# Shaping a nanobody against a Commensalibacter MerR family regulator

The target, a MerR family transcriptional regulator from Commensalibacter: MMTFEMFCLNLPEVTSAEIKIWIENQWLRPQEKDGNYLFQEIDEARVHLIIELRDDLGITEDAMSVVLNLLDQLYTTRRQMKYLCEVIATDHYPDTQQKLRHMMTQQVIVDL

The starting nanobody: QWQLVESGGGLVQAGGSLRLSCTASGRSIILDPMGWYRQTAGNEREWVAYIYLAGRTNYADSVKGRFTISRDNAKNTVYLQMNSLKPEDTAVYYCAALAVFDFYGDGGELVDSWGQGTPVTVSS

The two are predicted to dock like this:
């Protein structure tokens, strides 16, 4: 867990003003304790991703909220699917488990 | 259910090189930031390198300049090129997928998925 000041020192590519704006935009959502932000490794990794989207992939400020929300929703859906598969795997209906595993892996057969 | 499978570990003399591979199955890595961690006996896993979606990288100070992480999305694979190896680099190396986009799900855990690990031994 890092304070705001330490977090900004670890990230010389961004200003403290930018970090505050990104929190206001909900592009970053650090934990709050006693009215102060506390940052974790996931927040640092998220900053690096936002920098890459902006600077290397050319995602404009207007589009950034849309892109980040789509990615967040994708990951939420992935986690919900993982949880559902785990619930089904503890199920007493092995035919359902086998069918679901087959459905979940069919996109992997497509050549990557 | 997706899997990360590491390969390329082994025994190498100090000053030598190894290239580790991590191939994913079950989904494409194109939207996943990826990383390598390593673990010595009796210690917690430590990060080594991260690579983001378009190839931006970040390295631990102990490996900067010697290790290079790269990705090949068409092969669904991440690499760690390890040059100028030292005995201190001896560890089990783990591929990791980062959960940067789903920070609401697990209370801020950075790594979503781990490989099983590939051992690297650097002899003096």
């Amino acid at each position: 867990m890092m304070t705001f000041e330490m977090f900004c020192l670890n990230l010389p590519e961004v200003t403290s003003a930018e970090i505050k704006i990104w929190i206001e935009n909900q592009w970053l959502r650090p934990q709050e304790k006693d009215g102060n932000y506390l940052f974790q490794e996931i927040d640092e990794a998220r900053v690096h991703l936002i920098i890459e989207l902006r600077d290397d992939l050319g995602i404009t400020e207007d589009a950034m909220s849309v892109v980040l929300n789509l990615l967040d929703q994708l990951y939420t859906t992935r986690r919900q699917m993982k949880y559902l598969c785990e619930v089904i795997a503890t199920d007493h209906y092995p035919d359902t488990q086998q069918k679901l595993r087959h459905m979940m892996t069919q996109q992997v057969i497509v050549d990557l | 259910q997706w899997q990360l499978v590491e390969s390329g570990g082994g025994l190498v003399q100090a000053g030598g090189s190894l290239r580790l591979s991590c191939t994913a199955s079950g989904r494409s890595i194109i939207l996943d930031p990826m990383g390598w961690y390593r673990q010595t006996a009796g210690n917690e896993r430590e990060w080594v390198a991260y690579i983001y979606l378009a190839g931006r990288t970040n390295y631990a100070d102990s490996v900067k300049g010697r290790f290079t992480i790269s990705r090949d999305n068409a092969k669904n694979t991440v690499y760690l090129q390890m040059n100028s190896l030292k005995p201190e680099d001896t560890a089990v190396y783990y591929c990791a997928a980062l959960a940067v986009f789903d920070f609401y799900g697990d209370g801020g855990e950075l790594v979503d998925s781990w490989g099983q690990g590939t051992p690297v031994t650097v002899s003096s």

The site is mostly helical. One stretch of the target sets hydrophobic Ile42, Ala45 and Leu49 among acidic Glu41, Glu52 and Asp56; another presents Leu71 and Tyr75 beside basic Arg78 and Arg79.

Numbering is sequential along each chain and follows no antibody scheme. Each candidate mutates the baseline, the best binder so far, and is compared with it. All structures and binding effects are computed rather than measured, so they may be mistaken.

## The binding loops across the helices

CDR3 Leu110 rests against target Glu41 and Ile42. What impact does p.Leu110Asp have on binding strength?

Predicted strength falls sharply. Asp110 loses that packing and sits close to target Glu41, probably replacing a useful nonpolar contact with repulsion between acids. The baseline stands.

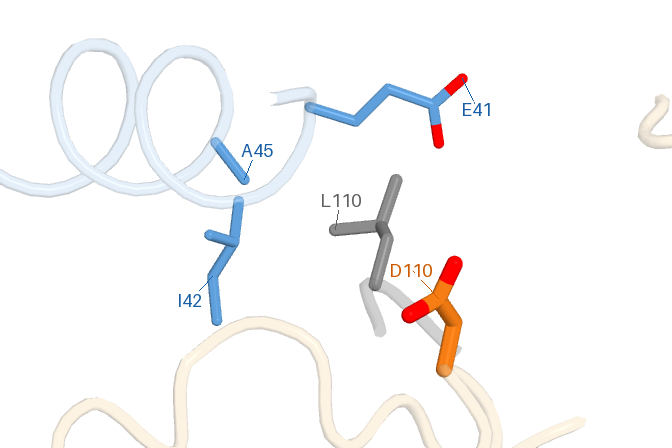
The p.Leu110Asp site, with the old side chain gray, the new one orange, and target Glu41, Ile42 and Ala45 blue. Each close-up shows one of several predicted models, with close polar atoms joined by dashes; the text follows the consensus of the predictions, so the two can differ.

In CDR1, Gly26 has no steady partner and Asp32 pairs with target Arg78; CDR3 Gly107 grazes target Gln31 and Gln40. Would p.Gly26Phe, p.Asp32Glu and p.Gly107Ile together cost the binder grip?

Yes, its modelled grip loosens, and all are dropped. Phe26 meets target Thr105, while Glu32 keeps the salt bridge and adds target Tyr75. Ile107 lies against target Arg79, which loses its salt bridge to binder Asp106. That loss may outweigh the gains.

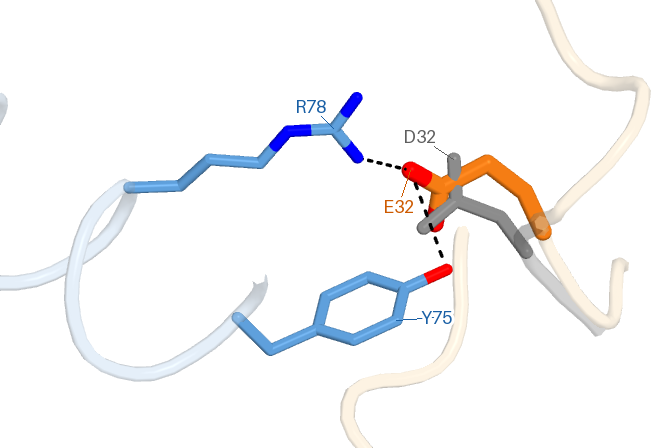
The p.Asp32Glu site with target Tyr75 and Arg78.

CDR2 Gly55 hydrogen-bonds through its backbone to target Glu52. How does p.Gly55Tyr alter recognition?

Predicted recognition is about the same, so glycine stays. The bond survives, presumably because it needs no particular side chain, though binder Ala54 and Asp102 lose some packing.

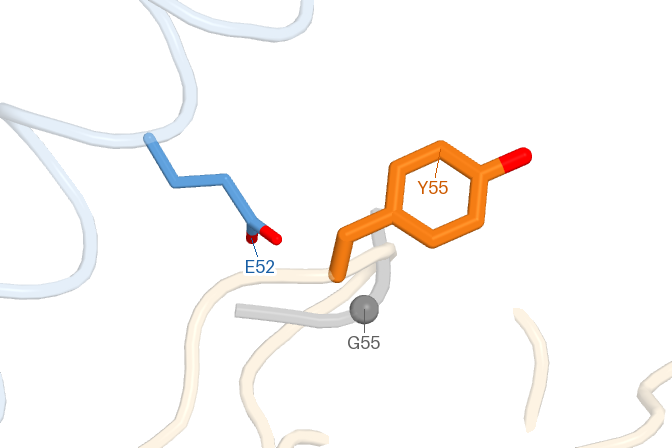
The p.Gly55Tyr site with target Glu52.

CDR2 Tyr50 skims target Glu41, Leu53 contacts target Leu49 and Glu52, and CDR3 Val100 meets target Ala45 and Arg46. What do p.Tyr50Arg, p.Leu53Lys and p.Val100Tyr do to affinity?

They lower predicted affinity greatly and are discarded. In a shifted pose, Arg50 pairs with target Glu41 and Tyr100 reaches target Leu49 and Tyr75, but binder positions 53 and 101 leave Leu49. Added charge and bulk may disrupt this hydrophobic patch.

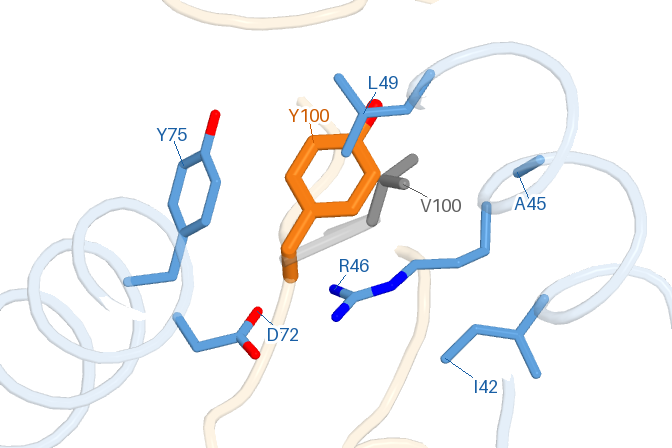
The p.Val100Tyr site with target Ala45, Arg46, Leu49 and Tyr75.

Binder Leu53 touches target Leu49 and Glu52; in CDR3, Ala99 brushes target Ile42 and Asp102 engages target Tyr75 and Arg79. How do p.Leu53Arg, p.Ala99Ser and p.Asp102Gly affect binding strength?

Computed strength drops steeply, and none is kept. The binder cannot be placed reliably, so contacts offer no explanation. Charge at position 53 is again a suspect, but it is not tested alone.

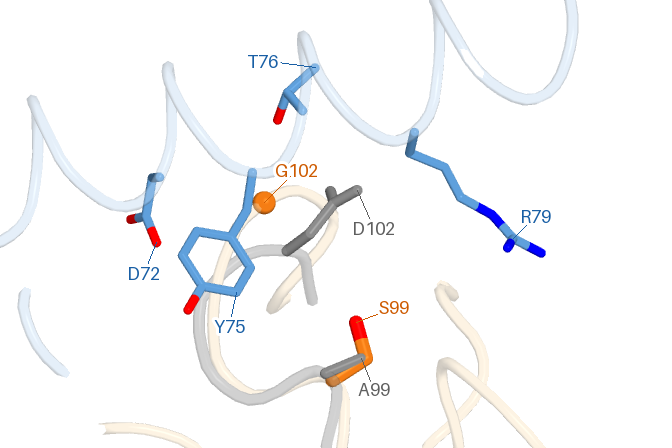
The p.Asp102Gly and p.Ala99Ser sites with target Asp72, Tyr75, Thr76 and Arg79.

CDR1 Leu31 leans on target Leu71, and CDR3 Phe101 on target Leu49, Leu71 and Tyr75. Would a candidate with p.Leu31Phe and p.Phe101Glu lose grip?

No, its predicted grip tightens, and it becomes the baseline. The pose shifts, with Phe31 against target Leu71 and Leu74 and its backbone bonded to Tyr75. Glu101 contacts target Tyr75, hydrogen-bonds to Thr76 and takes over the Arg79 salt bridge from binder Asp102 and Asp106. An acid may be better placed here, though either mutation could contribute.

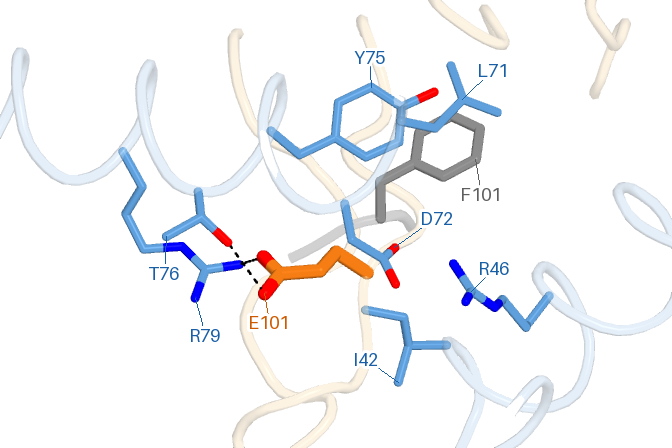
The p.Phe101Glu site with target Leu71, Tyr75, Thr76 and Arg79.

## Target His48 and the CDR3 loop

CDR2 Asn58 hydrogen-bonds to target His48, while CDR3 Glu109 has no stable contact. How do p.Asn58Tyr and p.Glu109Lys change recognition?

Modelled recognition is essentially unchanged, and the baseline stands. Tyr58 lies against target His48 and the Lys109 backbone bonds to target Arg79. Binder Tyr37 and Tyr50 lose hydrogen bonds to target Glu41, perhaps cancelling the gains.

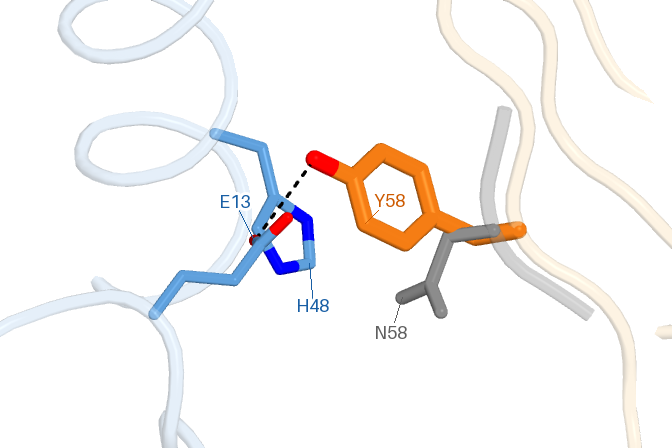
The p.Asn58Tyr site with target Glu13 and His48.

Binder Asp102 now rests on target Arg29. What does p.Asp102Gly, combined with p.Asn58Tyr and p.Glu109Lys, do to affinity?

Predicted affinity holds steady, so the candidate is set aside. The pose moves, and Gly102 and Lys109 make only glancing contact. Tyr58 bonds to target His48 and binder Glu101 pairs with target Lys82, but lost bonds to target Glu41 may again offset this.

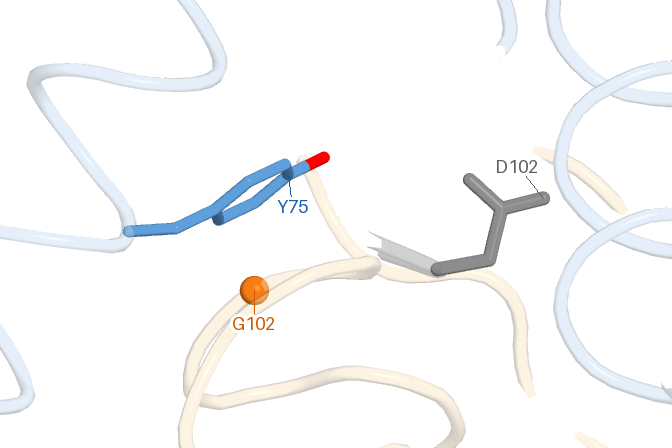
The p.Asp102Gly site with target Tyr75, the old binder laid onto the new pose.

What impact does p.Asn58Tyr alone have, replacing the asparagine that bonds to target His48?

Expected binding strength is unaffected, and the baseline remains. Tyr58 trades the hydrogen bond for packing against the same histidine, apparently a roughly even exchange.

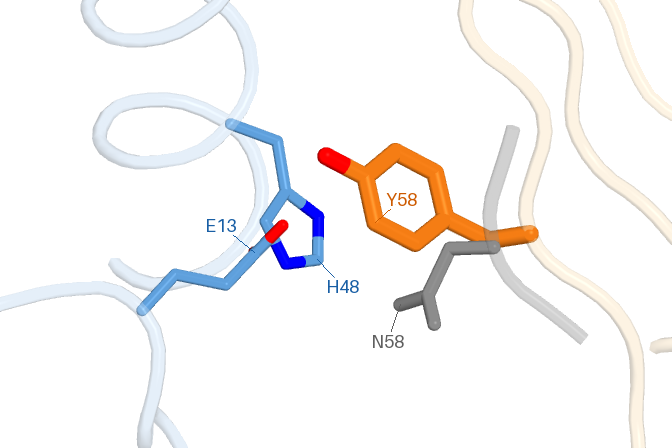
The lone p.Asn58Tyr mutation with target Glu13 and His48.

Would p.Asp102Gly alone, removing the side chain that rests on target Arg29, loosen the grip?

No, the computed grip tightens, and this becomes the baseline. Gly102 forms a backbone-to-backbone hydrogen bond with target Arg29. Glycine's flexibility may permit that approach, but the benefit seems to depend on context, since the earlier combinations containing it bring no gain.

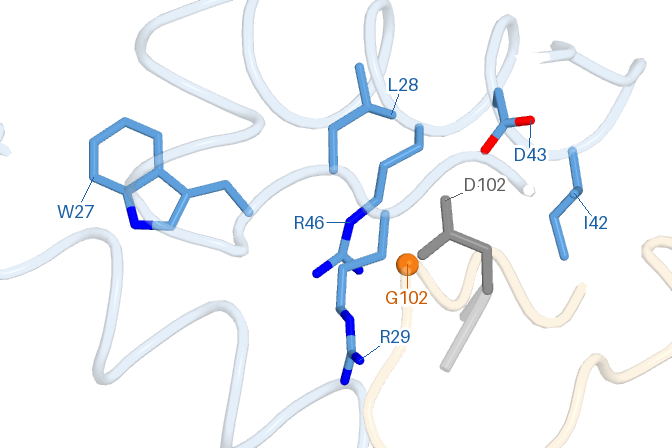
The p.Asp102Gly site with target Trp27, Arg29, Asp43 and Arg46.

Binder Asn58 contacts target His48, Ala99 sits against target Tyr75, and Glu109 grazes target Ile42. How do p.Asn58Tyr, p.Ala99Asn and p.Glu109Lys alter recognition?

Predicted recognition improves, and all three enter the baseline. Tyr58 hydrogen-bonds to target Glu13 and His48, Asn99 settles against target Ile42, and Lys109 hardly engages. Binder Arg56 also gains a salt bridge to target Asp56. Only Asn99 distinguishes this sequence from the earlier neutral triple, so it probably matters in this setting, perhaps by reseating CDR3.

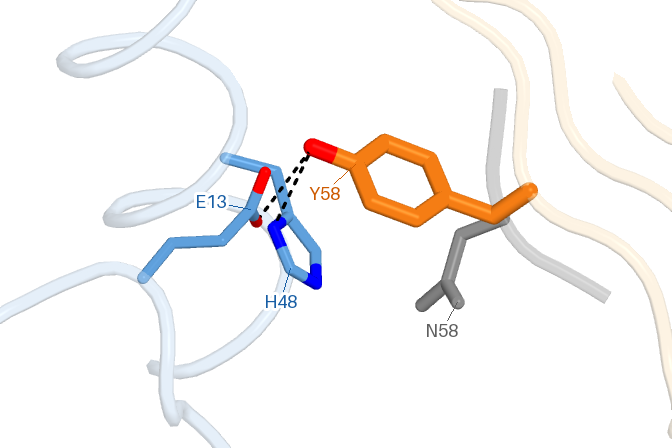
The p.Asn58Tyr mutation beside target Glu13 and His48.

## The acidic patches and neighbouring leucines

CDR2 Arg56 forms salt bridges with target Glu13 and Asp56 and contacts Ile51 and Glu52. What does p.Arg56Ile do to affinity?

It lowers predicted affinity sharply, so arginine stays. Ile56 retains only packing against target Glu52, and binder Tyr58 loses its bond to target Glu13. This acidic cluster appears to need a long, positive side chain.

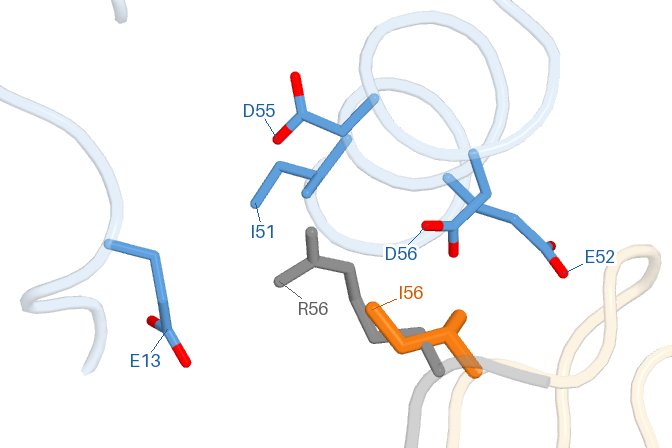
The p.Arg56Ile site with target Glu13, Ile51, Glu52 and Asp56.

In CDR3, the Gly102 backbone now bonds to target Asp72, while Tyr104 lies against target Gln40, Ile42 and Asp43 and hydrogen-bonds to that aspartate. How do p.Gly102Glu and p.Tyr104Phe affect binding strength?

Modelled strength decreases, and neither is kept. Glu102 reaches target Arg29 and Arg46, but Phe104 holds no lasting contact. The missing hydroxyl may be an anchor, or a side chain at 102 may displace the loop; this pair cannot separate the two.

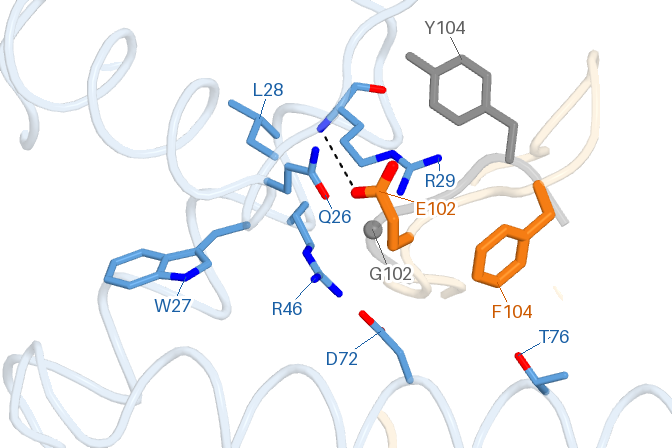
The p.Gly102Glu and p.Tyr104Phe sites with target Arg29, Arg46 and Asp72.

CDR1 Phe31 covers target Leu71 and Leu74, its backbone bonded to target Tyr75. Would the p.Phe31Ala candidate lose grip?

No, its predicted grip stays about the same, and Phe31 remains. Ala31 keeps only the backbone bond. The ring therefore seems dispensable, hinting that Glu101 matters more in their earlier joint gain.

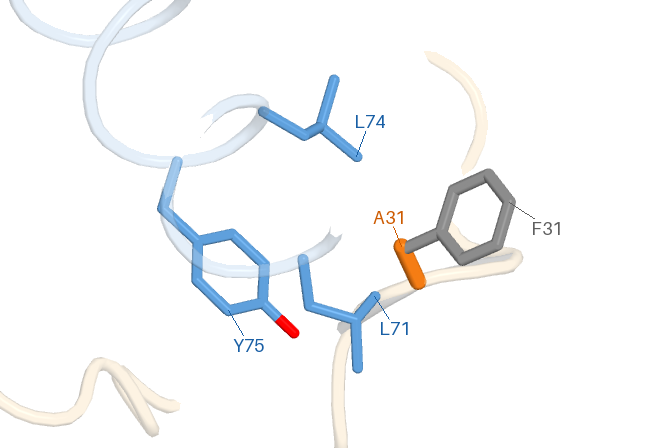
The p.Phe31Ala site with target Leu71, Leu74 and Tyr75.

In CDR2, Leu53 contacts target Leu49 and Glu52, and Tyr58 bonds to target Glu13 and His48. How do p.Leu53Tyr and p.Tyr58Ser alter recognition?

Computed recognition worsens greatly, and both are dropped. Ser58 still touches target His48 but loses both hydrogen bonds. Tyr53 keeps its position's contacts and extends to target Leu71, which binder Phe31 leaves. Crowding, lost bonds or both could be responsible.

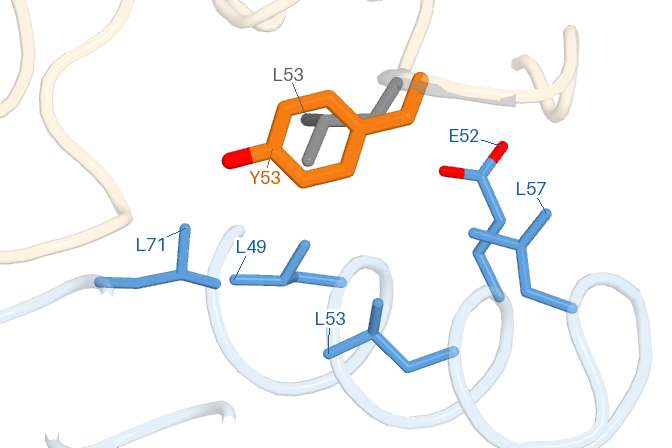
The p.Leu53Tyr site with target Leu49, Glu52, Leu57 and Leu71.

## The basic edge at target Arg78 and Arg79

CDR3 Asp106 only brushes target Arg79. What does p.Asp106Ser do to affinity?

Nothing meaningful is predicted, and the baseline holds. Ser106 skims target Ile42 and Arg79, suggesting that this position is now peripheral.

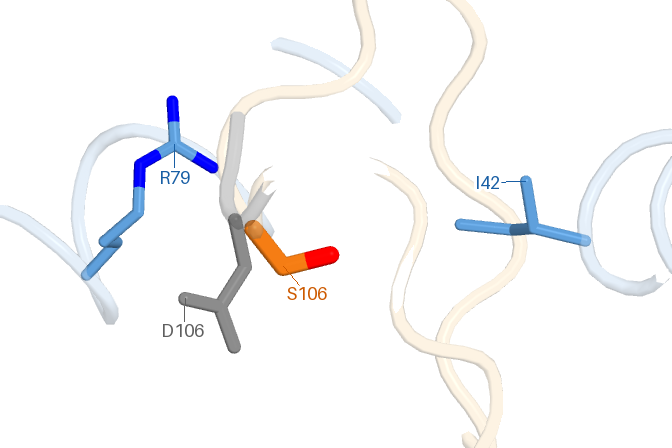
The p.Asp106Ser site with target Ile42 and Arg79.

CDR1 Arg27 lies against target Arg78 despite their like charges. What impact does p.Arg27Glu have on binding strength?

Expected strength is about the same, so Arg27 stays. Glu27 forms a salt bridge with target Arg78, while binder Tyr58 loses its bond to target Glu13. Water may screen the charges here, leaving little to gain.

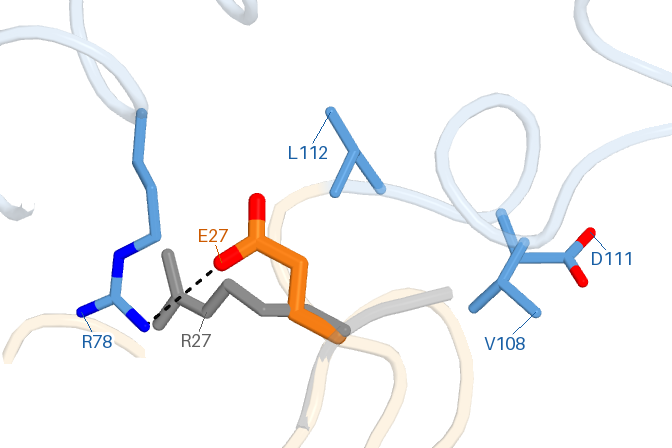
The p.Arg27Glu site with target Arg78, Val108 and Asp111.

Binder Arg27 touches target Arg78, while CDR3 Asp112 has no steady partner. Would p.Arg27Tyr with p.Asp112Glu loosen the grip?

No, the modelled grip is much the same, and neither is adopted. Tyr27 scarcely reaches target Arg78, Glu112 pairs with target Arg79, and binder Trp2 and Ser28 gain contacts along this edge. The contacts do not explain why these additions bring no benefit.

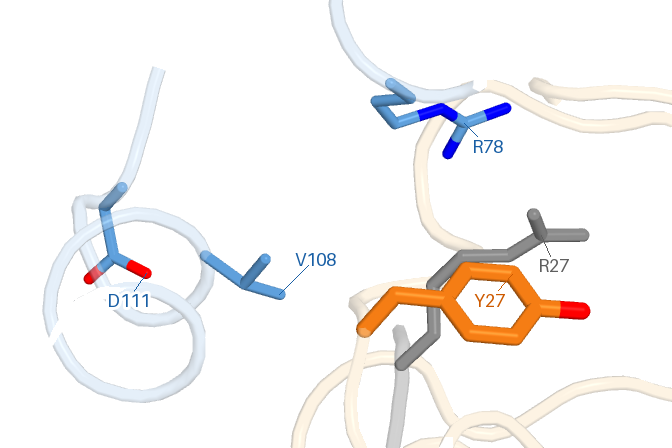
The p.Arg27Tyr site with target Arg78, Val108 and Asp111.

## The whole interface

The best design carries p.Leu31Phe, p.Asn58Tyr, p.Ala99Asn, p.Phe101Glu, p.Asp102Gly and p.Glu109Lys. It is predicted to bind far better than the starting nanobody, with a confidently modelled interface.

Its sequence: QWQLVESGGGLVQAGGSLRLSCTASGRSIIFDPMGWYRQTAGNEREWVAYIYLAGRTYYADSVKGRFTISRDNAKNTVYLQMNSLKPEDTAVYYCAALNVEGFYGDGGKLVDSWGQGTPVTVSS

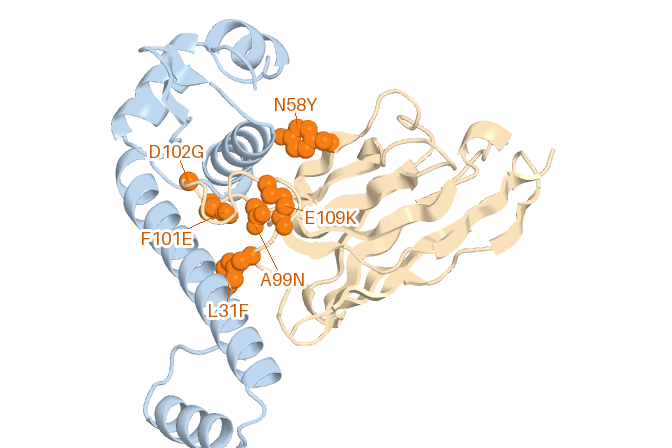
The final complex, with the target pale blue, the binder pale orange and side chains that differ from the start as orange spheres.

What does this target want from a binder?

In CDR2, the predictions most clearly favor a long, positive Arg56 facing target Glu13 and Asp56. The loop's backbone holds target Glu52, binder Tyr52 and Leu53 cover target Leu49, and Tyr58 offers hydrogen bonds to target Glu13 and His48.

In CDR3, they favor Asn99 against target Ile42, compact Val100 among target Ala45, Leu49 and Tyr75, and acidic Glu101 facing target Arg79. Flexible Gly102, a hydrogen-bonding Tyr104 near target Asp43 and nonpolar Leu110 beside target Glu41 complete the pattern. Binder positions 27, 31, 55 and 106 tolerate the single mutations tried.

The predictions argue against an acid at binder position 110 and against losing the charge at 56. Less certainly, because these come in combinations, they disfavor charge or bulk at 53, a large ring at 100, and Glu102 paired with Phe104. An added salt bridge does not by itself ensure better predicted binding, and a mutation's value can change with its neighbours.